The binder covers a helical face of a TsetseEP domain-containing protein from Tenebrioninae, where a strip of hydrophobic side chains runs among acidic and basic ones. The binder itself is a helical miniprotein of 74 residues. Every structure and outcome here is a model's prediction of the interface, and none comes from a lab measurement.

Target sequence: MYLRFLFFVATVLATLAHANPKQAIDPYDLEDQIREQLENLRSTVRGAIFASFNSIDTIVRDVYYFRNDAMSAAEIAIQQEYQAFTTQVTTLKDLAQSAGYNVDICLQINEPLLDQLPQEIIDTLMECLAFANLEVTIIQNDSRYRIDILMNEVNVFDFQLDLCAGDFLCMSPLVEAIELALVNIPQKIGLIVQEAGDLAEDLKVLIKECTDAKVAQFVTEGGIVVSDISDCIDNIMS

Starting binder: GDDERSREMRDPALAILERYVERLIEDGLPEAAREARAHFEAFLAEYPHLADRPEGRRIIDAIERIERYLQGQE

A model of the two together, with the target as the first chain:
């Protein structure tokens, strides 16, 4: 039985307050002691819940920051590749014109396709980022609810104590149960926060994979359009 | 191709949503279930074209699971 650990804590407090533990334990005195322990548990659990909500909010904020960074990086990469493609098309056009050829027919259809492609890709990119926004909100809400309901374990002790109606043999086991809850409930909270963090890291991987795939899609499709322009010009000049 | 691979990578993200719904039902959280349903419905209203995709159908299925749960409460 962990009464020795309880006496260690009570001895420290009794030394400061000079309480005498040798007094006969009245059931009302034990009930008051348990209610004091329960208020300490409630305060500790409330503090752990508050700290954990701050941790979850930081996890969620980090996902939003990562998403915005991945979006910006993809947009910059697409813009850089678009500029490279337009430079290639301009060079091809200028060389053909310098050689005396009219290549406008090669550009009429394909140049507008190239110019529209960045926005078309960016529009599809926003769909996978919208999924990330939905999922991070779910991680936040699920983690907060799972943590918040752990206060119910504290509240159960209030009901158990009331049901004892001052009976010493009924109340006595609550001392050790509350002492264990002081350790076990914060540990449960910590595991929920850790799981939320692991899920958030998985989501960041999915975000990065989506944005990278869209950049690669732009490079592939833009390259095909530029190649079609080049082939058309080569045929005119041959 | 690449479209099928992109859908496969979204499966873990939707698994998070589906596990959340399972937990709401298992733990008996009708108020949180109503809030989740409203959130999923708002998402589909913002992105209505997703309702025709497998991803959107999984969200619709989650809404229906919540509705069946809430019916069973009464």
């Amino acid at each position: 039985m962990y009464l020795r650990f309880l006496f260690f804590v009570a001895t420290v407090l009794a030394t400061l307050a000079h309480a005498n533990p040798k007094q006969a334990i009245d059931p009302y005195d034990l009930e008051d002691q348990i209610r004091e322990q329960l208020e300490n548990l409630r305060s500790t659990v409330r503090g752990a819940i508050f700290a954990s909500f701050n941790s979850i909010d930081t996890i969620v904020r980090d996902v939003y920051y990562f998403r915005n960074d991945a979006m910006s990086a993809a947009e910059i990469a697409i813009q850089q590749e678009y500029q490279a493609f337009t430079t290639q098309v301009t060079t091809l056009k200028d060389l053909a014109q310098s050689a005396g050829y009219n290549v406008d027919i090669c550009l009429q259809i394909n140049e507008p396709l190239l110019d529209q492609l960045p926005q078309e890709i960016i529009d599809t990119l926003m769909e996978c980022l919208a999924f990330a926004n939905l999922e991070v909100t779910i991680i936040q809400n699920d983690s907060r609810y799972r943590i918040d309901i752990l206060m119910n374990e504290v509240n159960v002790f209030d009901f158990q104590l009331d049901l004892c109606a001052g009976d010493f043999l009924c109340m006595s086991p609550l001392v050790e149960a509350i002492e264990l809850a002081l350790v076990n409930i914060p540990q449960k909270i910590g595991l929920i926060v850790q799981e939320a963090g692991d899920l958030a890291e998985d989501l960041k991987v999915l975000i990065k994979e989506c944005t990278d795939a869209k950049v690669a899609q732009f490079v592939t499709e833009g390259g095909i359009v530029v190649s079609d322009i080049s082939d058309c010009i080569d045929n005119i000049m041959s | 191709g690449d479209d099928e691979r992109s859908r496969e990578m979204r499966d873990p993200a939707l698994a998070i949503l589906e596990r959340y719904v399972e937990r709401l039902i298992e733990d008996g959280l009708p108020e949180a279930a109503r809030e989740a349903r409203a959130h999923f419905e708002a998402f589909l209203a913002e992105y209505p074209h997703l309702a025709d995709r497998p991803e959107g159908r999984r969200i619709i299925d989650a809404i229906e699971r919540i509705e069946r749960y809430l019916q069973g409460q009464e």

The binder's first helix lies along the target's F131, L134, E135 and I138, with its second helix alongside. Each variant makes one substitution in the incumbent, the best design so far, and is compared with it.

Problem: What does I16K do in the binder's first helix?

Solution: Predicted binding is much stronger, and I16K enters the incumbent. Isoleucine rested against the target's E135, I139 and L199. Lysine keeps that packing and adds a salt bridge to E135, so its long chain and charged tip probably both suit this mixed patch. Elsewhere, binder D3 gains a salt bridge to target K214.

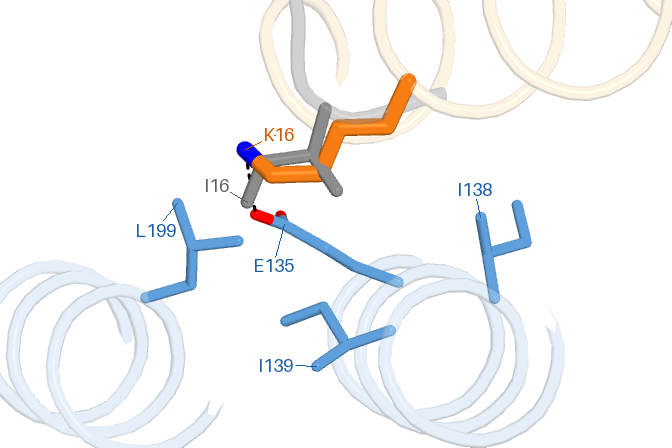
I16K beside target E135, I138, I139 and L199, with the old side chain gray, the new one orange and target residues blue. The close-ups each come from a single predicted structure, whose polar contacts are dashed; the text follows the consensus of the predictions, so the two can differ.

Problem: How does L17V fare one position along?

Solution: Predicted binding is about the same, so the incumbent stays. Valine reaches the target's L134 and I138 just as leucine does, suggesting that a smaller hydrophobic side chain is enough here.

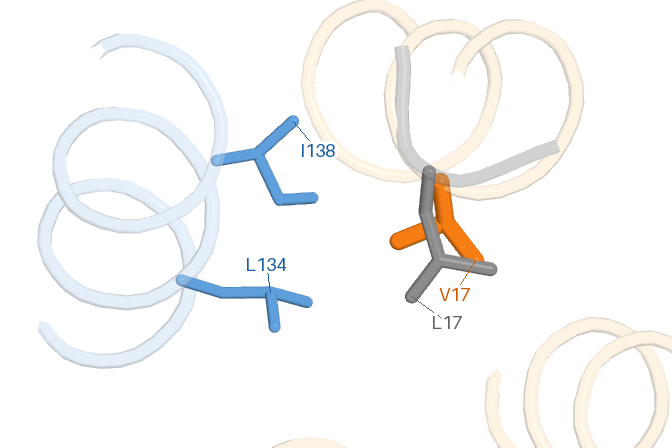
L17V with target L134 and I138.

Problem: What about L17E at the same site?

Solution: This variant is predicted to bind far more weakly and is dropped. Glutamate still touches target I138, but it loses L134 and sits near the like charge of E135. The binder shifts, and its D3 parts from target K214. Charge repulsion and poorer hydrophobic packing are the likely causes.

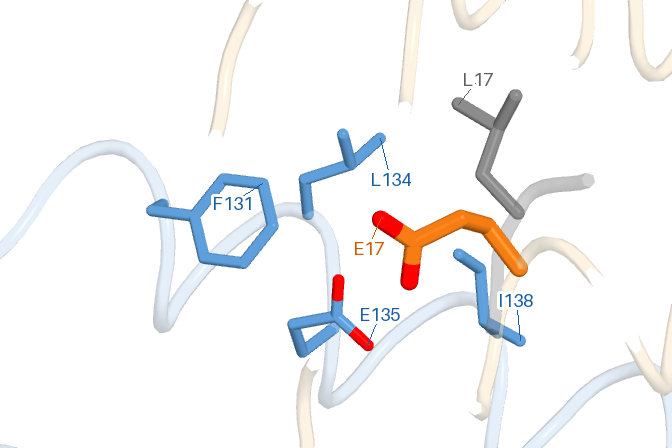
L17E among target F131, L134, E135 and I138.

Problem: What follows from H39E in the second helix?

Solution: Predicted binding hardly changes, and histidine remains. It leans on the target's T137, whereas glutamate forms a hydrogen bond with N141. The trade appears to be even.

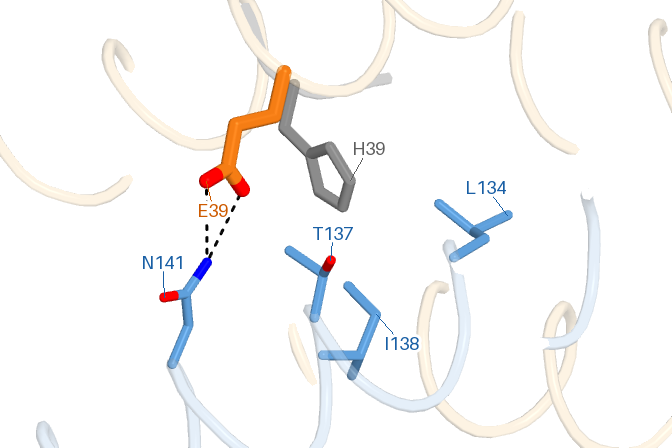
H39E near target L134, T137, I138 and N141.

Problem: How does D3I affect the binder's N-terminal loop?

Solution: Predicted binding becomes much weaker, and the variant is set aside. Aspartate forms a salt bridge with target K214, which isoleucine cannot do. The model no longer places the binder with confidence, hinting that this charge pair helps fix its position.

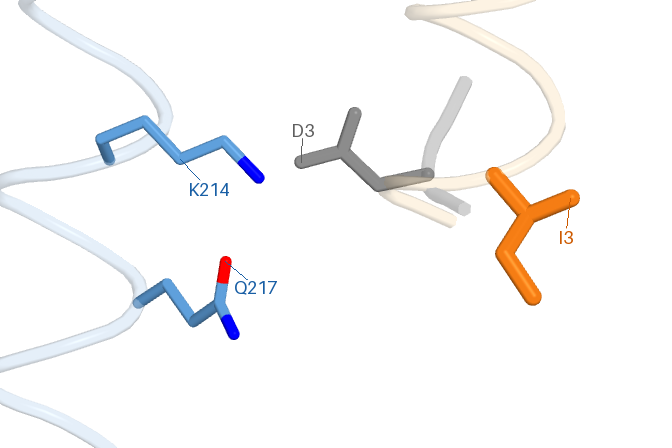
D3I with target K214 and Q217.

Problem: What happens with M9E in the first helix?

Solution: Far weaker binding is predicted, so methionine stays. It nestles among the target's C128, F131, A132, L206 and I207, while the glutamate variant has no reliable pose. Burying a charge in such a nonpolar pocket is probably too costly.

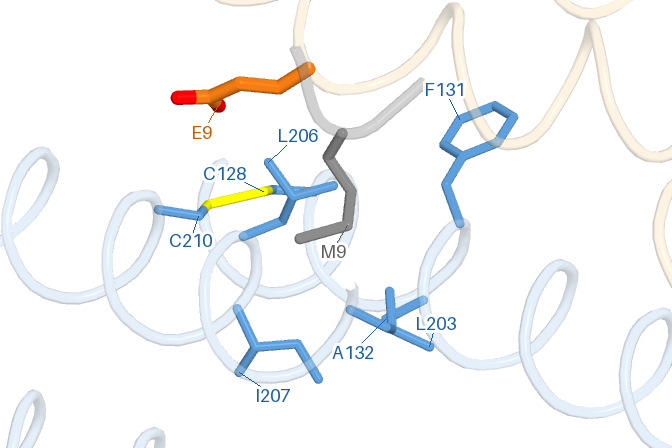
M9E, laid onto the earlier design's pose, among target residues including C128, F131, L206 and I207.

Problem: Back in the N-terminal loop, what does D3L do?

Solution: Again predicted binding is much weaker, and the incumbent holds. Like isoleucine, leucine has no charge to offer target K214, and the binder's placement becomes uncertain. The missing acid seems to matter more than how the side chain branches.

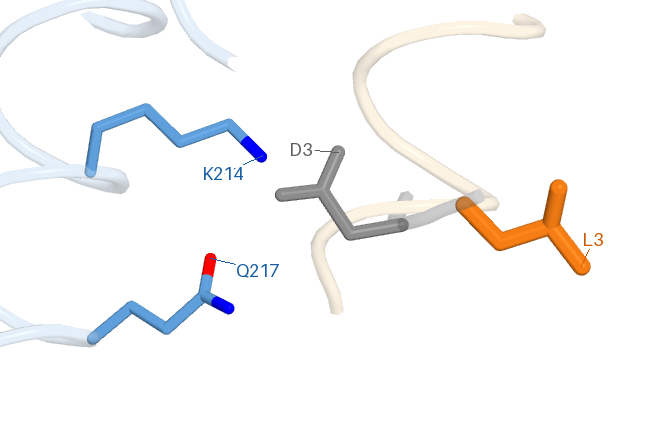
D3L with target K214 and Q217.

Problem: How does the pocket around binder M9 respond to M9V?

Solution: Predicted binding is essentially unchanged, and the substitution is not kept. Valine loses target I207 but retains C128, F131, A132 and L206. Set beside M9E, this suggests that the pocket cares more about hydrophobicity than length. Farther away, binder D27 lets go of target Y145 as other binder residues meet that ring.

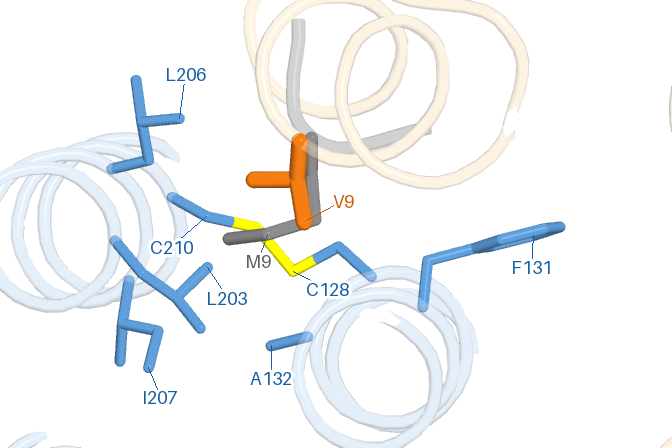
M9V among target residues including C128, F131, A132, L206 and I207.

Problem: What does an aromatic ring, D3Y, do in the N-terminal loop?

Solution: Predicted binding is weaker, though less drastically than with isoleucine or leucine, and aspartate stays. Tyrosine gives up the salt bridge to target K214 and finds no lasting contact in return. The contacts do not explain the milder penalty.

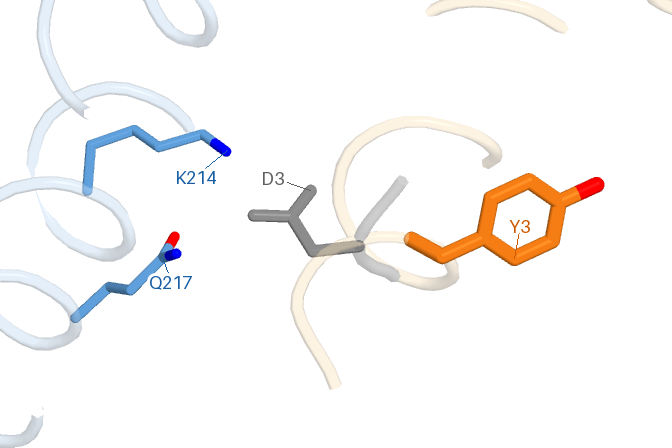
D3Y with target K214 and Q217.

Problem: How does D27E play out at the far end of the first helix?

Solution: The prediction is weaker binding, so the variant is discarded. Aspartate lies against target Y145 and forms a hydrogen bond with it, while the longer glutamate makes no consistent contact. Its reach may be a poor match, although M9V loses the same contact without penalty, so that explanation is tentative.

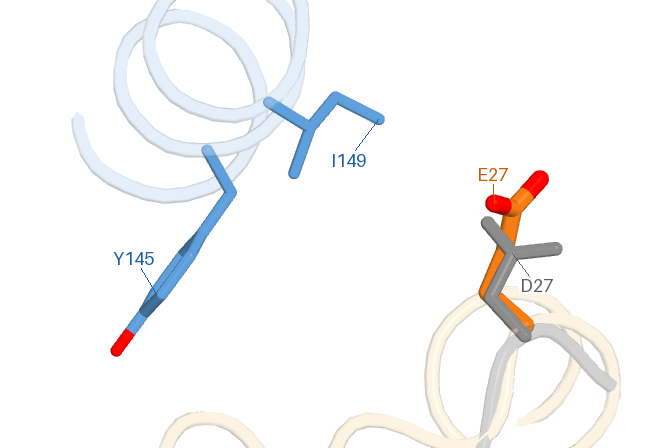
D27E near target Y145 and I149.

Problem: What does adding a hydroxyl through A13S do?

Solution: Predicted binding turns much weaker, and alanine is retained. Alanine sits against the target's F131 and E135. Serine forms a hydrogen bond with E135 but loses F131, and the salt bridge from binder D3 to target K214 also disappears. A polar group may be unwelcome where the helices meet so closely.

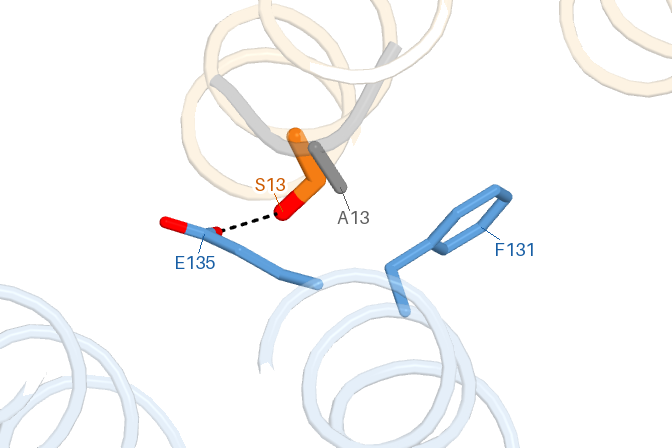
A13S with target F131 and E135.

Problem: What is the effect of Y47W, in the loop after the second helix?

Solution: Predicted binding is stronger, and Y47W joins I16K in the incumbent. Tyrosine touches only the target's A130, while tryptophan also spreads over M126 and E127. The broader ring probably helps by covering more surface at this edge.

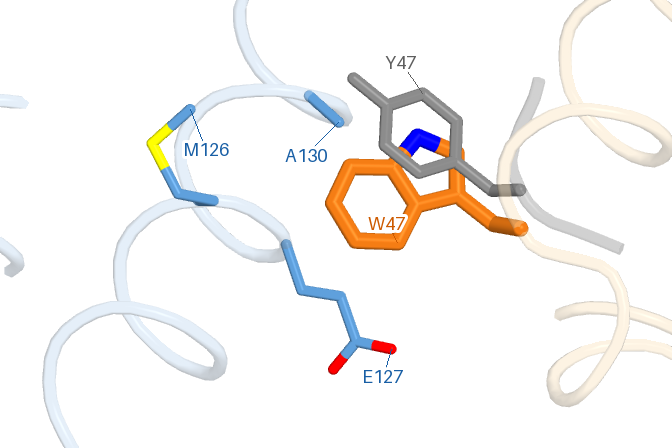
Y47W with target M126, E127 and A130.

Problem: How does P12H fare in the first helix?

Solution: Stronger binding is predicted, and P12H is carried forward too. Proline only grazes the target's E135 and L206, whereas histidine settles against both and forms a hydrogen bond with E135. Binder M9 also reaches target L203. The new contacts are a plausible cause, and removing a proline may steady the helix as well.

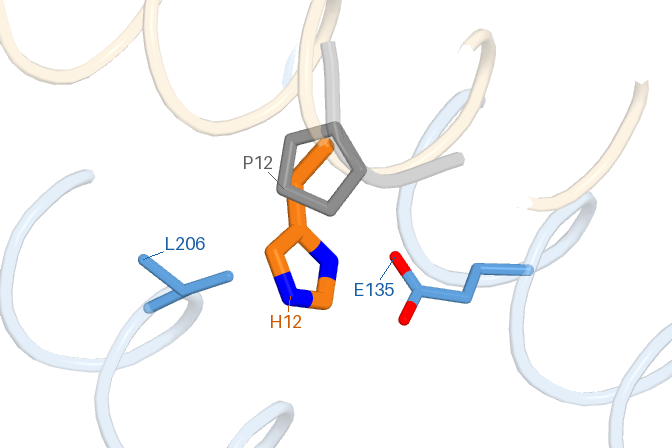
P12H with target E135 and L206.

Problem: What happens when F43L swaps a ring for an aliphatic side chain?

Solution: Predicted binding is far weaker, and phenylalanine keeps its place. Its ring lies across the target's A130, F131 and L134, and with leucine the model finds no convincing arrangement. This site seems to need the ring's size or flat shape as well as its hydrophobicity.

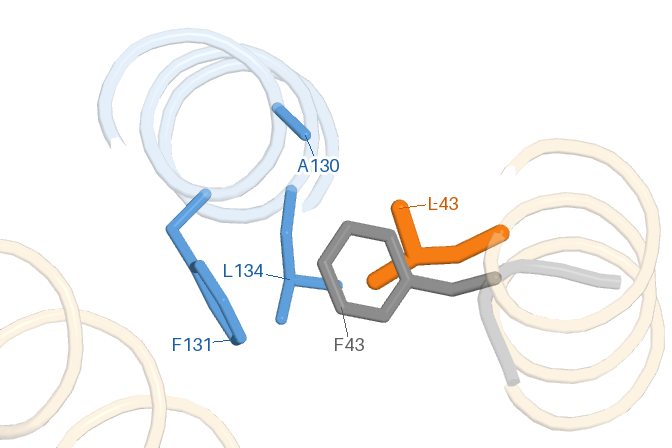
F43L with target A130, F131 and L134.

Problem: What does L29Y do in the loop between the first two helices?

Solution: Predicted binding stays about level, leaving the incumbent as it is. Leucine only brushes the target's Y145 and I149, and tyrosine makes fuller contact with both. Meanwhile binder F40 loses touch with target L134, which may offset the gain.

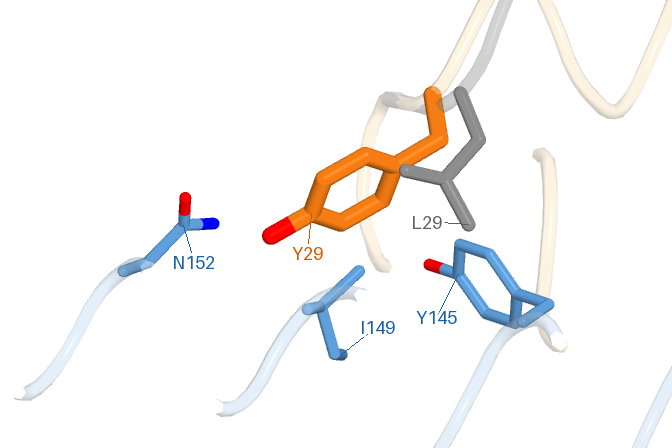
L29Y near target Y145, I149 and N152.

Problem: How does a larger side chain, A13L, fare in the first helix?

Solution: The variant is predicted to bind much more weakly and is left behind. Alanine touches target F131, with a backbone hydrogen bond to E135. Leucine packs against F131, E135 and L203, but that bond goes and binder M9 loses F131. The bulk may disturb the seating of the helix. Together with A13S, this points to a site that favors something both small and nonpolar.

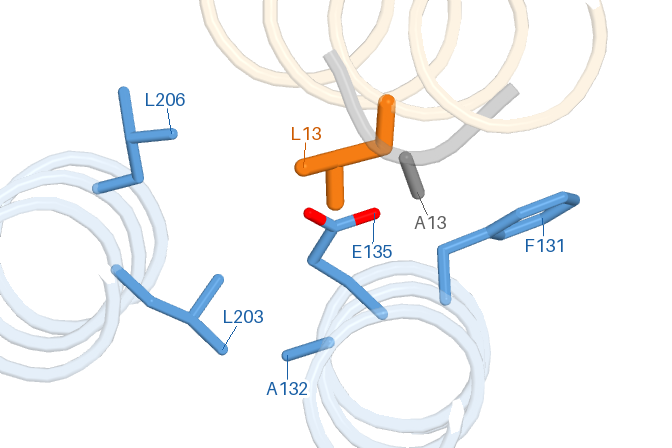
A13L among target F131, A132, E135, L203 and L206.

The best design overall carries P12H, I16K and Y47W. It is predicted to bind much more strongly than the starting binder, and the model is confident of its interface.

Final binder: GDDERSREMRDHALAKLERYVERLIEDGLPEAAREARAHFEAFLAEWPHLADRPEGRRIIDAIERIERYLQGQE

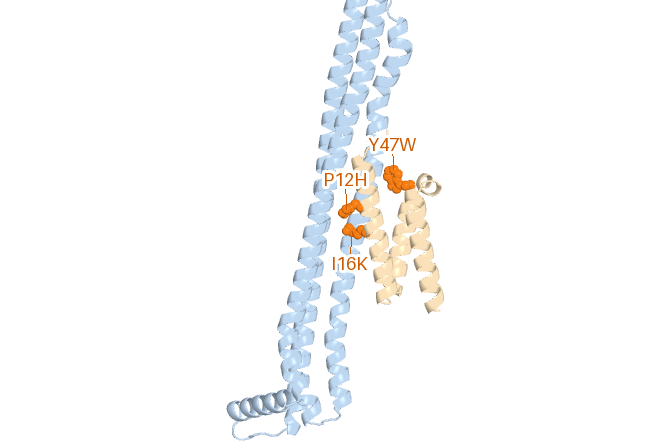
The final complex, with the target pale blue, the binder pale orange and the side chains that differ from the start shown as orange spheres.

For this target, the predictions favor a hydrophobic center with well-matched polar partners around it. Binder positions 9 and 17 want nonpolar side chains, with valine tolerated at either. Position 13 does best as alanine and position 43 as phenylalanine, both against target F131. At the edge, tryptophan at 47 suits the patch formed by target M126, E127 and A130.

Among the polar contacts, the predictions favor lysine at binder position 16 and histidine at 12, both engaging target E135, and aspartate at 3 facing target K214. Aspartate is also preferred to glutamate at 27, while 29 and 39 accept the alternatives tried. The changes to avoid are an acid at 9 or 17, a hydrophobic replacement at 3, a hydroxyl or extra bulk at 13, and loss of the ring at 43.